# Substitutions in a minibinder against a Woesearchaeota helix-turn-helix protein

Target, a helix-turn-helix type 11 domain-containing protein from Candidatus Woesearchaeota (possibly one domain of it): MDTEAFLRTDVDGFLELVRTQKKISVPDAAKALGISQKTIQAWTDFLVEENILGIEYKFTTPFVFLIAGSEEKLDMPHLGFESKEEFYAKAKKRGLSQSQIKLLWLKYLNINKSAMKSVFFNKAKERGIDSNKADELWQQYIRYLEADEK

Starting minibinder, 73 residues: SEEEEFREALLLILAELGFGADANDPNLPEKVVAAIKRYKPASRERRRRLLAMLAEEFGLSPEQVEEARRAVD

Here is the predicted structure of the unmutated complex.
Amino acid sequence: MDTEAFLRTDVDGFLELVRTQKKISVPDAAKALGISQKTIQAWTDFLVEENILGIEYKFTTPFVFLIAGSEEKLDMPHLGFESKEEFYAKAKKRGLSQSQIKLLWLKYLNINKSAMKSVFFNKAKERGIDSNKADELWQQYIRYLEADEK
Amino acid sequence: SEEEEFREALLLILAELGFGADANDPNLPEKVVAAIKRYKPASRERRRRLLAMLAEEFGLSPEQVEEARRAVD
Repeated sequence: MDTEAFLRTDVDGFLELVRTQKKISVPDAAKALGISQKTIQAWTDFLVEENILGIEYKFTTPFVFLIAGSEEKLDMPHLGFESKEEFYAKAKKRGLSQSQIKLLWLKYLNINKSAMKSVFFNKAKERGIDSNKADELWQQYIRYLEADEK
Repeated sequence: SEEEEFREALLLILAELGFGADANDPNLPEKVVAAIKRYKPASRERRRRLLAMLAEEFGLSPEQVEEARRAVD
């Protein structure tokens, strides 16, 4: 049995459940997926830190929702976009497997790609790089971001 | 041109490190060294110039700069 494929499916299942329910408590997500609350909480901690999920407490119960699909906006300071290395390091610290990290990194990129491109082109303009060359460099950069870790 | 190539390399390195990297990150000098080495430095002078530009961008201390310079030499 391919354990990496199985683990990737589990995280996908959590994110899909949150998407379809729009907002769900951590205990209910754990029950629905047959996964321990400890594991769901660890995934939630990382995903909230990375602004993939939002979190709202009703009394002492944590509820999660997808930021990209939410009508509610979190009031969080913008600190910039993380490097690939830092994202992977934080996810490893939270106990995620390599296949889970890659899947979540691609989702992070998909969420942030438009804003990252805007920043990249502004920085290129500051350095006197014309828009055609900036686009070439952007494509090189995005290929680096999407490449598998070795 | 050589100057254009430096500007392009600097842009890519800054992007790889994450625009707005935390100057208080204790691992920042090591990350800067690793990024310079991925660029495939042509000469010691080019490595030192690239290091100087990155050090200014991230606000590295003179001690951090000297440590990084020894590592790329």

The site was largely helical. Binder helix 1 and the following loop lay against a hydrophobic patch formed by target Val119, Phe120, Ala124, Ile129, Leu137, Tyr141 and Tyr144, bordered by Lys123, Arg127 and Lys133. Throughout, residues numbered above 73 belong to the target and all others to the binder.

All structures and effects were computed, and none was measured experimentally. Each variant was made from, and compared with, the best design at that point, termed the parent.

## The Arg127 edge and the loop after helix 1

E57W replaced a helix 3 glutamate that formed a salt bridge with target Arg127. The variant underperformed in silico and was set aside. It could not be placed reliably on the target, possibly because a bulky, neutral indole cannot supply the charge pairing.

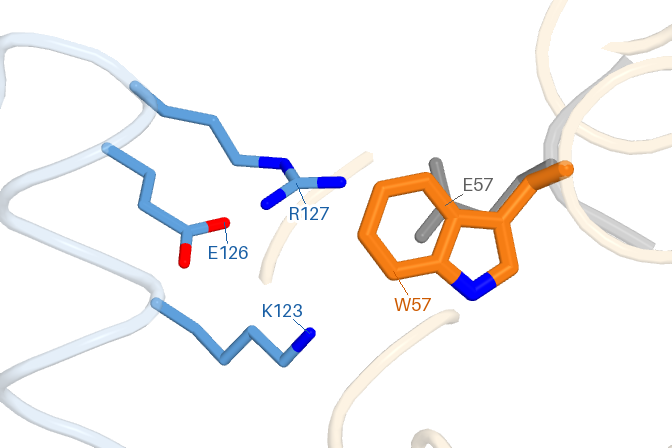
E57W overlaid on the parent's pose near Lys123, Glu126 and Arg127, with the old side chain gray, the new one orange and target residues blue. Only one of the repeated predictions is pictured each time, with dashes for its possible hydrogen bonds; the discussion ignores those that don't recur across predictions.

L14M/F19W altered Leu14, which grazed target Arg127, and loop residue Phe19, which rested on Val119, Phe120 and Lys123. The pair was predicted to boost binding and was carried forward. Met14 packed against Arg127, while Trp19 kept the partners of phenylalanine. A flexible methionine and a broader ring may each have improved the fit, but their contributions were not separated.

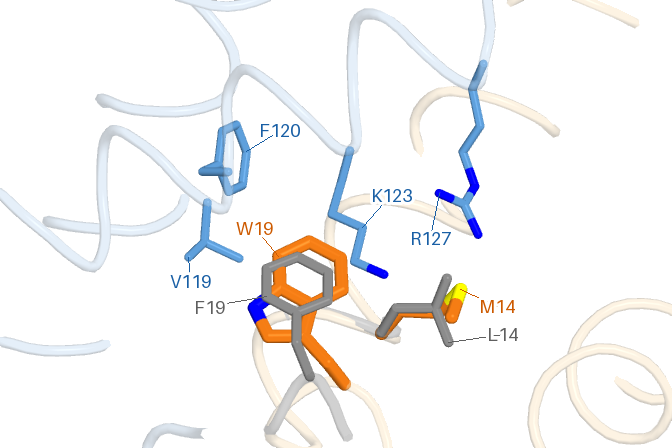
L14M and F19W with target Val119, Phe120, Lys123 and Arg127.

## Helix 1 and its flanking contacts

In E8P/E16M/W19Q, the replaced Glu8 had contacted target Leu137 and formed a salt bridge with Lys133, Glu16 had lain against Tyr141 and Tyr144, and Trp19 had covered Val119, Phe120 and Lys123. The combination was predicted to destabilize the complex severely and was rejected. No dependable pose emerged. Proline may have distorted helix 1, and glutamine offered no aromatic surface.

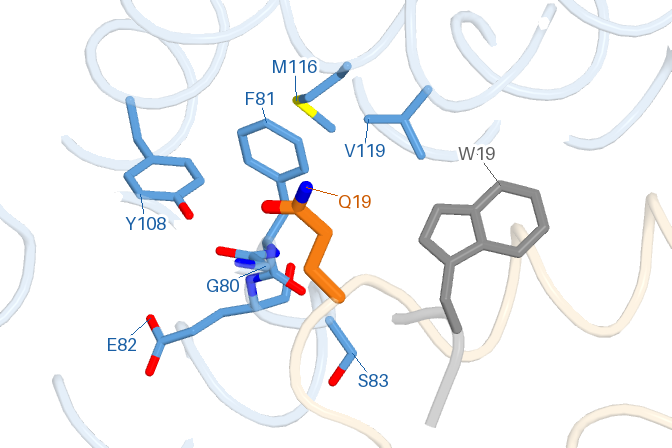
W19Q overlaid on the parent's pose near target Phe81, Tyr108, Met116 and Val119.

E16K/K31P reversed the charge beside target Tyr141 and Tyr144 and replaced a helix 2 lysine that lightly touched Glu85. This variant underperformed by a wide margin in silico and was dropped. Its placement was uncertain, and either the charge reversal or a proline within a helix could have been responsible.

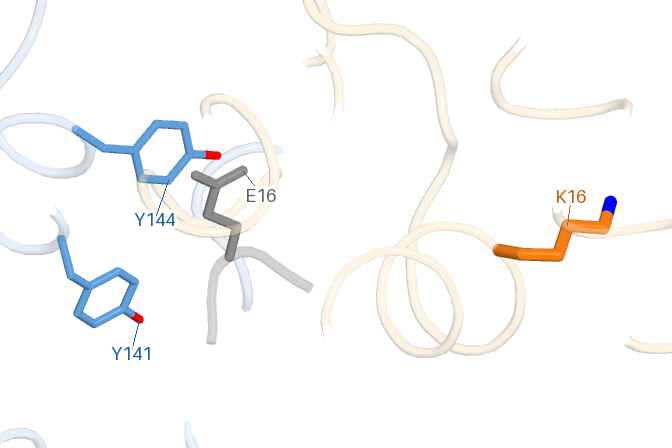
E16K overlaid on the parent's pose beside target Tyr141 and Tyr144.

G18S added a side chain to a loop glycine in marginal contact with target Phe81 and Ser83. This substitution alone was expected to hurt greatly, and Gly18 was kept. The binding mode became uncertain, suggesting that the loop needed a backbone conformation or close approach that glycine allows.

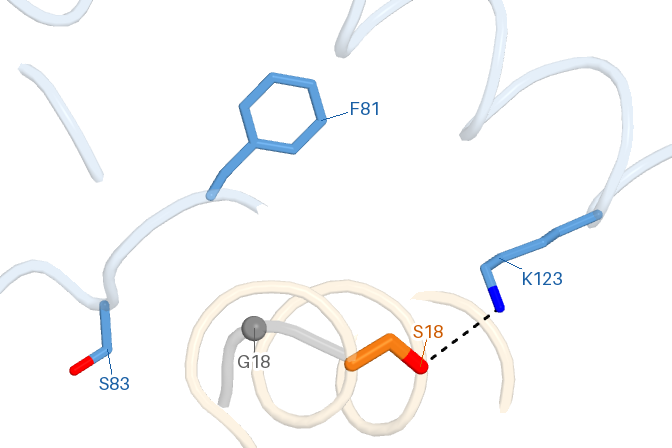
G18S with target Phe81, Ser83 and Lys123.

E8R/L10V/A15E/E57K changed the glutamates paired with target Lys133 and Arg127, along with Leu10, which brushed Arg127, and Ala15, which sat against Phe120 and Tyr141. Predicted binding was sharply diminished, so the parent stood. No reliable complex was obtained. Plausibly, both salt bridges gave way to repulsion, while a carboxylate was forced against aromatic rings.

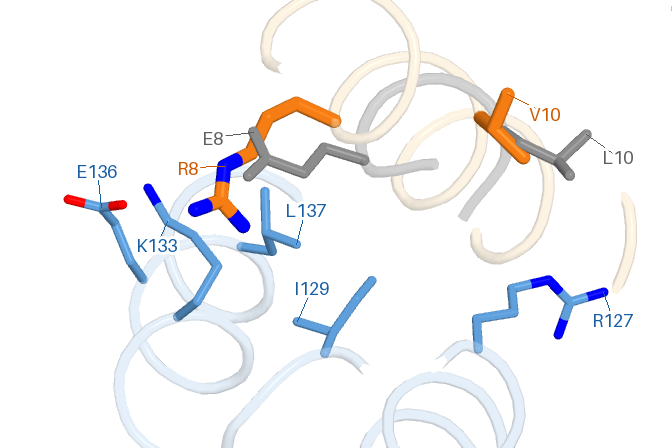
E8R and L10V overlaid on the parent's pose near target Arg127, Ile129, Lys133 and Leu137.

L11G/G20S removed a leucine nestled among target Phe120, Lys123, Ala124 and Ile129 and changed a loop glycine with no persistent contact. The pair was predicted to destabilize the complex strongly and was discarded. The pose was unresolved. Lost hydrophobic packing and a more flexible helix at position 11 seemed the likelier cause, although G20S was not tested alone.

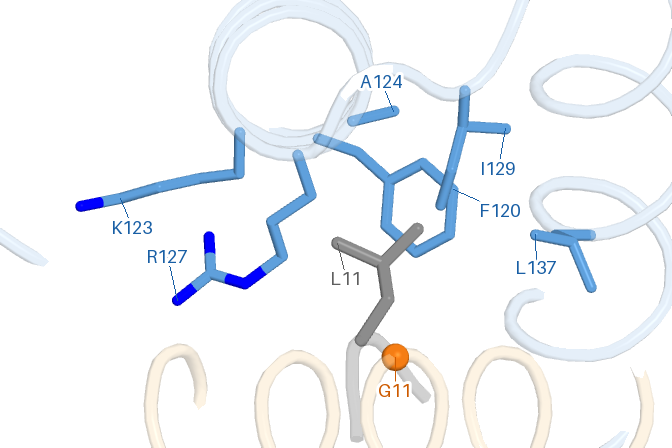
L11G overlaid on the parent's pose among target Phe120, Lys123, Ala124 and Ile129.

## The surface from Lys133 to Phe120

E8D shortened the acidic side chain that met target Lys133 and Leu137. It outperformed the parent in silico and took its place. Asp8 kept the Lys133 salt bridge and the Leu137 contact, while binder Arg7 exchanged a hydrogen bond to the Arg127 backbone for packing against Ile129. The shorter acid may have preserved the charge pair with less flexibility to lose on binding.

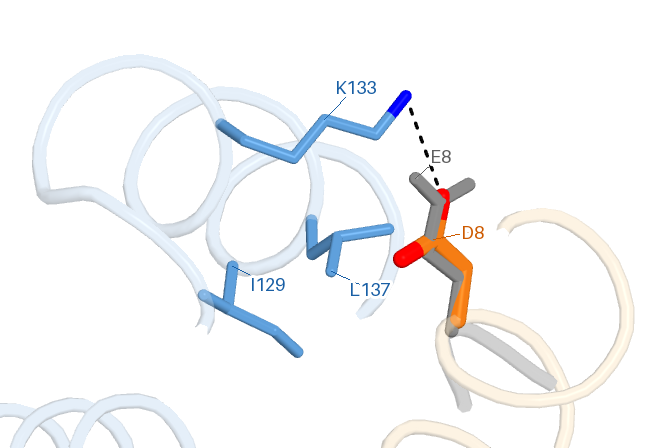
E8D with target Ile129, Lys133 and Leu137.

L11F/V65Y enlarged both the leucine facing target Phe120, Lys123, Ala124 and Ile129 and a helix 4 valine without a regular target partner. Predicted binding was essentially unchanged, and the variant was not adopted. Phe11 additionally reached Arg127 and Leu137, binder Arg38 met Tyr144, and Tyr65 made no lasting contact. The wider contacts thus brought no evident net gain.

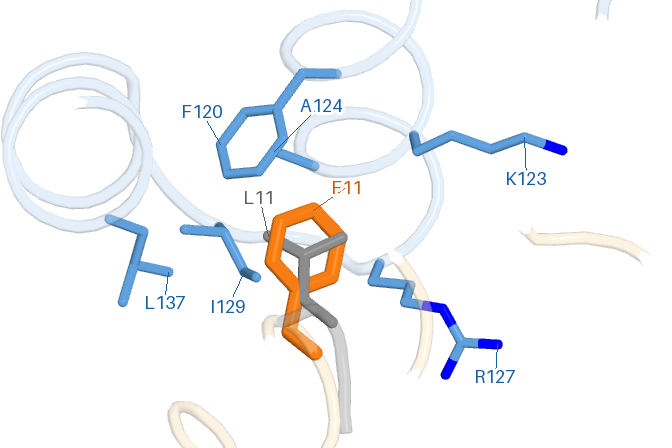
L11F with target Phe120, Lys123, Ala124, Arg127, Ile129 and Leu137.

D8T/E16M/E57A neutralized three binder acids: Asp8 and Glu57, paired with target Lys133 and Arg127, and Glu16, beside Tyr141 and Tyr144. These substitutions were expected to hurt substantially and were not kept. The binder had no well-defined position, consistent with a need for acidic partners along the site's basic border.

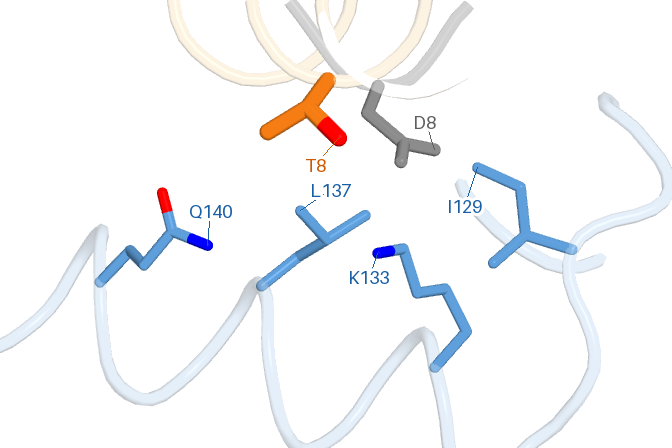
D8T overlaid on the parent's pose near target Ile129, Lys133, Leu137 and Gln140.

D8E/M14E/W19F restored the starting residues at position 8, beside target Lys133 and Leu137, and position 19, over Val119, Phe120 and Lys123. It also replaced Met14, which only skimmed Arg127 in this parent. The variant underperformed in silico, leaving the parent in place. Glu14 gained a salt bridge with Arg127, but Glu8 made none with Lys133, and Phe19 kept the same partners. Binder Arg7 returned from Ile129 to the Arg127 backbone, and Leu12 lost contact with Tyr141. The reversions may have outweighed the new charge pair, or Glu14 may itself have been unfavorable.

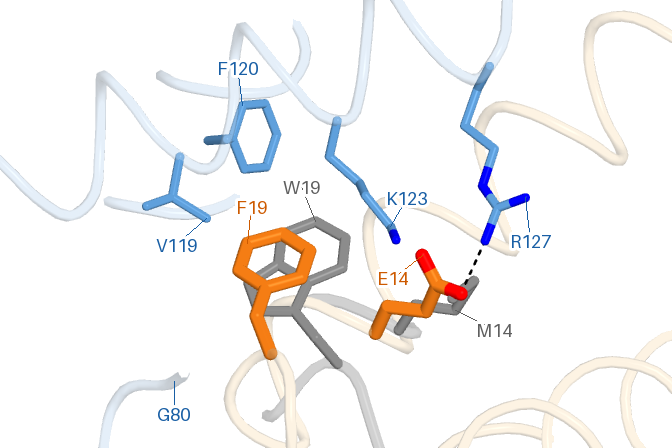
W19F and M14E with target Val119, Phe120, Lys123 and Arg127.

## The aromatic patch at Phe120 and Tyr141

A15E replaced an alanine that packed against target Phe120 and Tyr141 and hydrogen-bonded to Tyr141 through its backbone. On its own, it was predicted to diminish binding drastically, and Ala15 was retained. No credible pose was found, probably because this snug, nonpolar spot could not accommodate a larger, charged residue. This substitution might also have sufficed to explain the result for E8R/L10V/A15E/E57K.

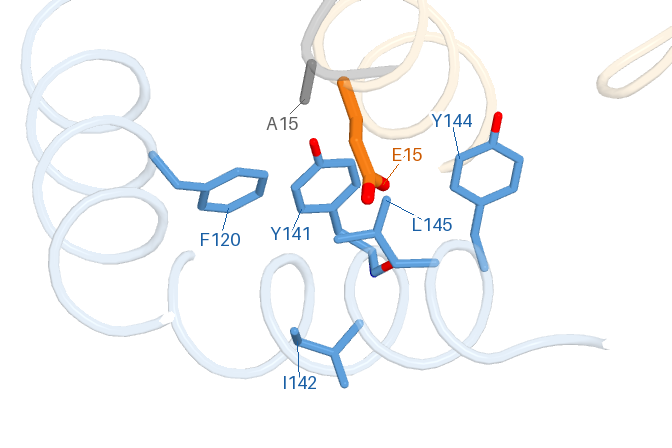
A15E overlaid on the parent's pose near target Phe120, Tyr141 and Tyr144.

W19D put a short acid in place of the indole covering target Val119, Phe120 and Lys123. A large destabilization of the complex was predicted, and the substitution was rejected. The binder's orientation was undetermined. Despite the nearby lysine, this position appeared to need a ring that could cover nonpolar surface, in keeping with the earlier variant containing W19Q.

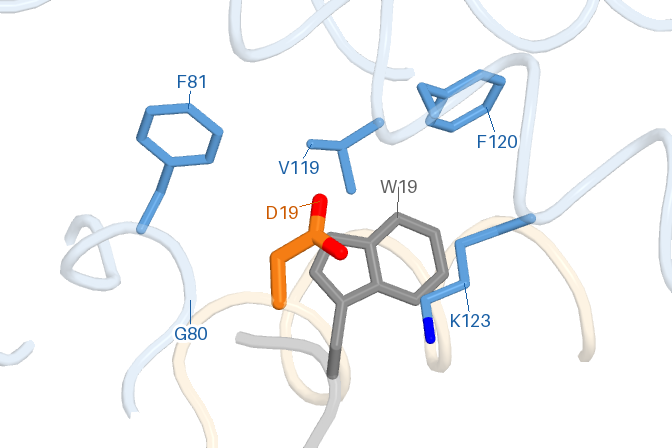
W19D overlaid on the parent's pose near target Val119, Phe120 and Lys123.

D8L/L12F/M14Q changed the aspartate paired with target Lys133, the leucine against Phe120, Leu137, Gln140 and Tyr141, and the methionine near Arg127. In silico it underperformed heavily and went no further. Without a trustworthy pose, the lost salt bridge and crowding by Phe12 remained only candidate explanations.

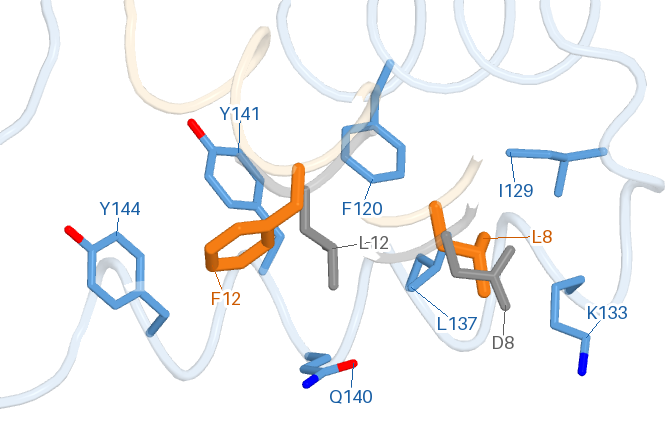
L12F and D8L overlaid on the parent's pose near target Phe120, Lys133, Leu137 and Tyr141.

## The central pocket and the periphery

L11F/E30R/Y39K/A71G again replaced the leucine among target Phe120, Lys123, Ala124 and Ile129, now with three residues in helices 2 and 4 that lacked stable target contacts. The set was predicted to stabilize the complex and became the parent. Arg30 formed a salt bridge with Glu85, Phe11 again reached Arg127 and Leu137, and Lys39 and Gly71 found no consistent partner. Binder Asp8 and Arg38 gained packing against Lys133 and Tyr144, respectively, while Trp19 lost Val119. Because L11F/V65Y had been neutral, the new charge pair was a plausible contributor, but no variant isolated it.

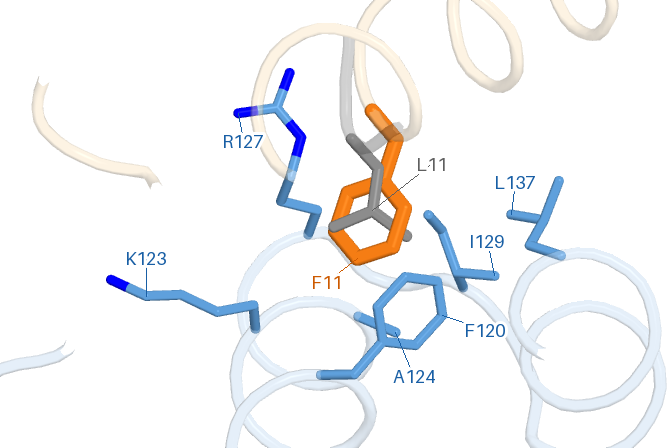
L11F amid target Phe120, Lys123, Ala124, Arg127, Ile129 and Leu137.

E5R/A9L/G20E altered two helix 1 residues and a loop glycine, none in sustained contact with the target. Together the substitutions were expected to help, and they were retained. Glu20 just reached target Leu79, while Arg5 and Leu9 stayed off the interface, so the contacts did not explain the gain.

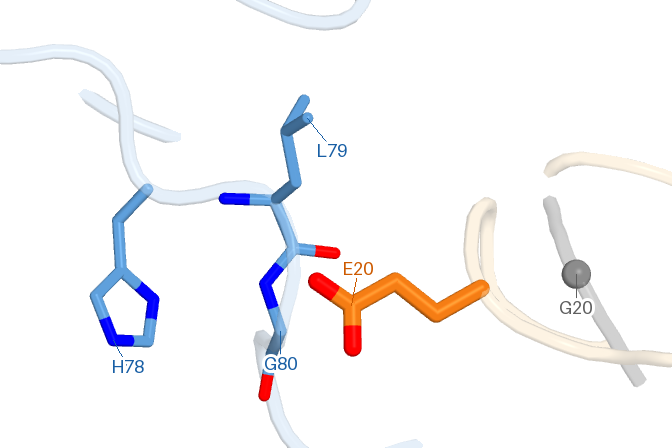
G20E with target His78, Leu79 and Gly80.

## The assembled interface

The best design carried E5R/E8D/A9L/L11F/L14M/F19W/G20E/E30R/Y39K/A71G. It far outperformed the starting design in silico, and its interface was predicted with confidence.

Final sequence: SEEERFRDLLFLIMAELGWEADANDPNLPRKVVAAIKRKKPASRERRRRLLAMLAEEFGLSPEQVEEARRGVD

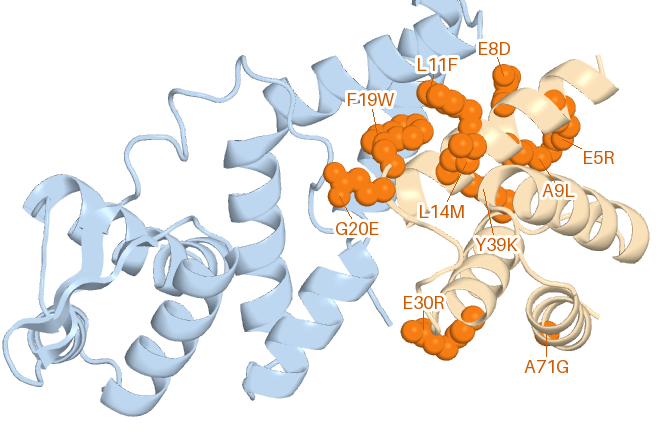
The final complex, with the target pale blue, the binder pale orange and side chains differing from the start shown as orange spheres.

The predictions favored a hydrophobic binder face centered on target Phe120. It comprised leucine or phenylalanine at position 11, leucine at 12, a small alanine at 15 against Tyr141, and an aromatic residue at 19, with Trp19 and Met14 favored as a pair. Glycine was preferred at loop position 18. Glu16 and Arg38 lay against target Tyr144, although neither was tested alone.

Around this core, the predictions favored complementary charges: an acid at 8, preferably aspartate, for target Lys133, glutamate at 57 for Arg127, and possibly arginine at 30 for Glu85. They disfavored acids at 15 or 19, serine at 18 and tryptophan at 57. On the less direct evidence of combined substitutions, they also argued against helical prolines, glycine at 11, and neutralizing or reversing the acids that faced the target's basic border.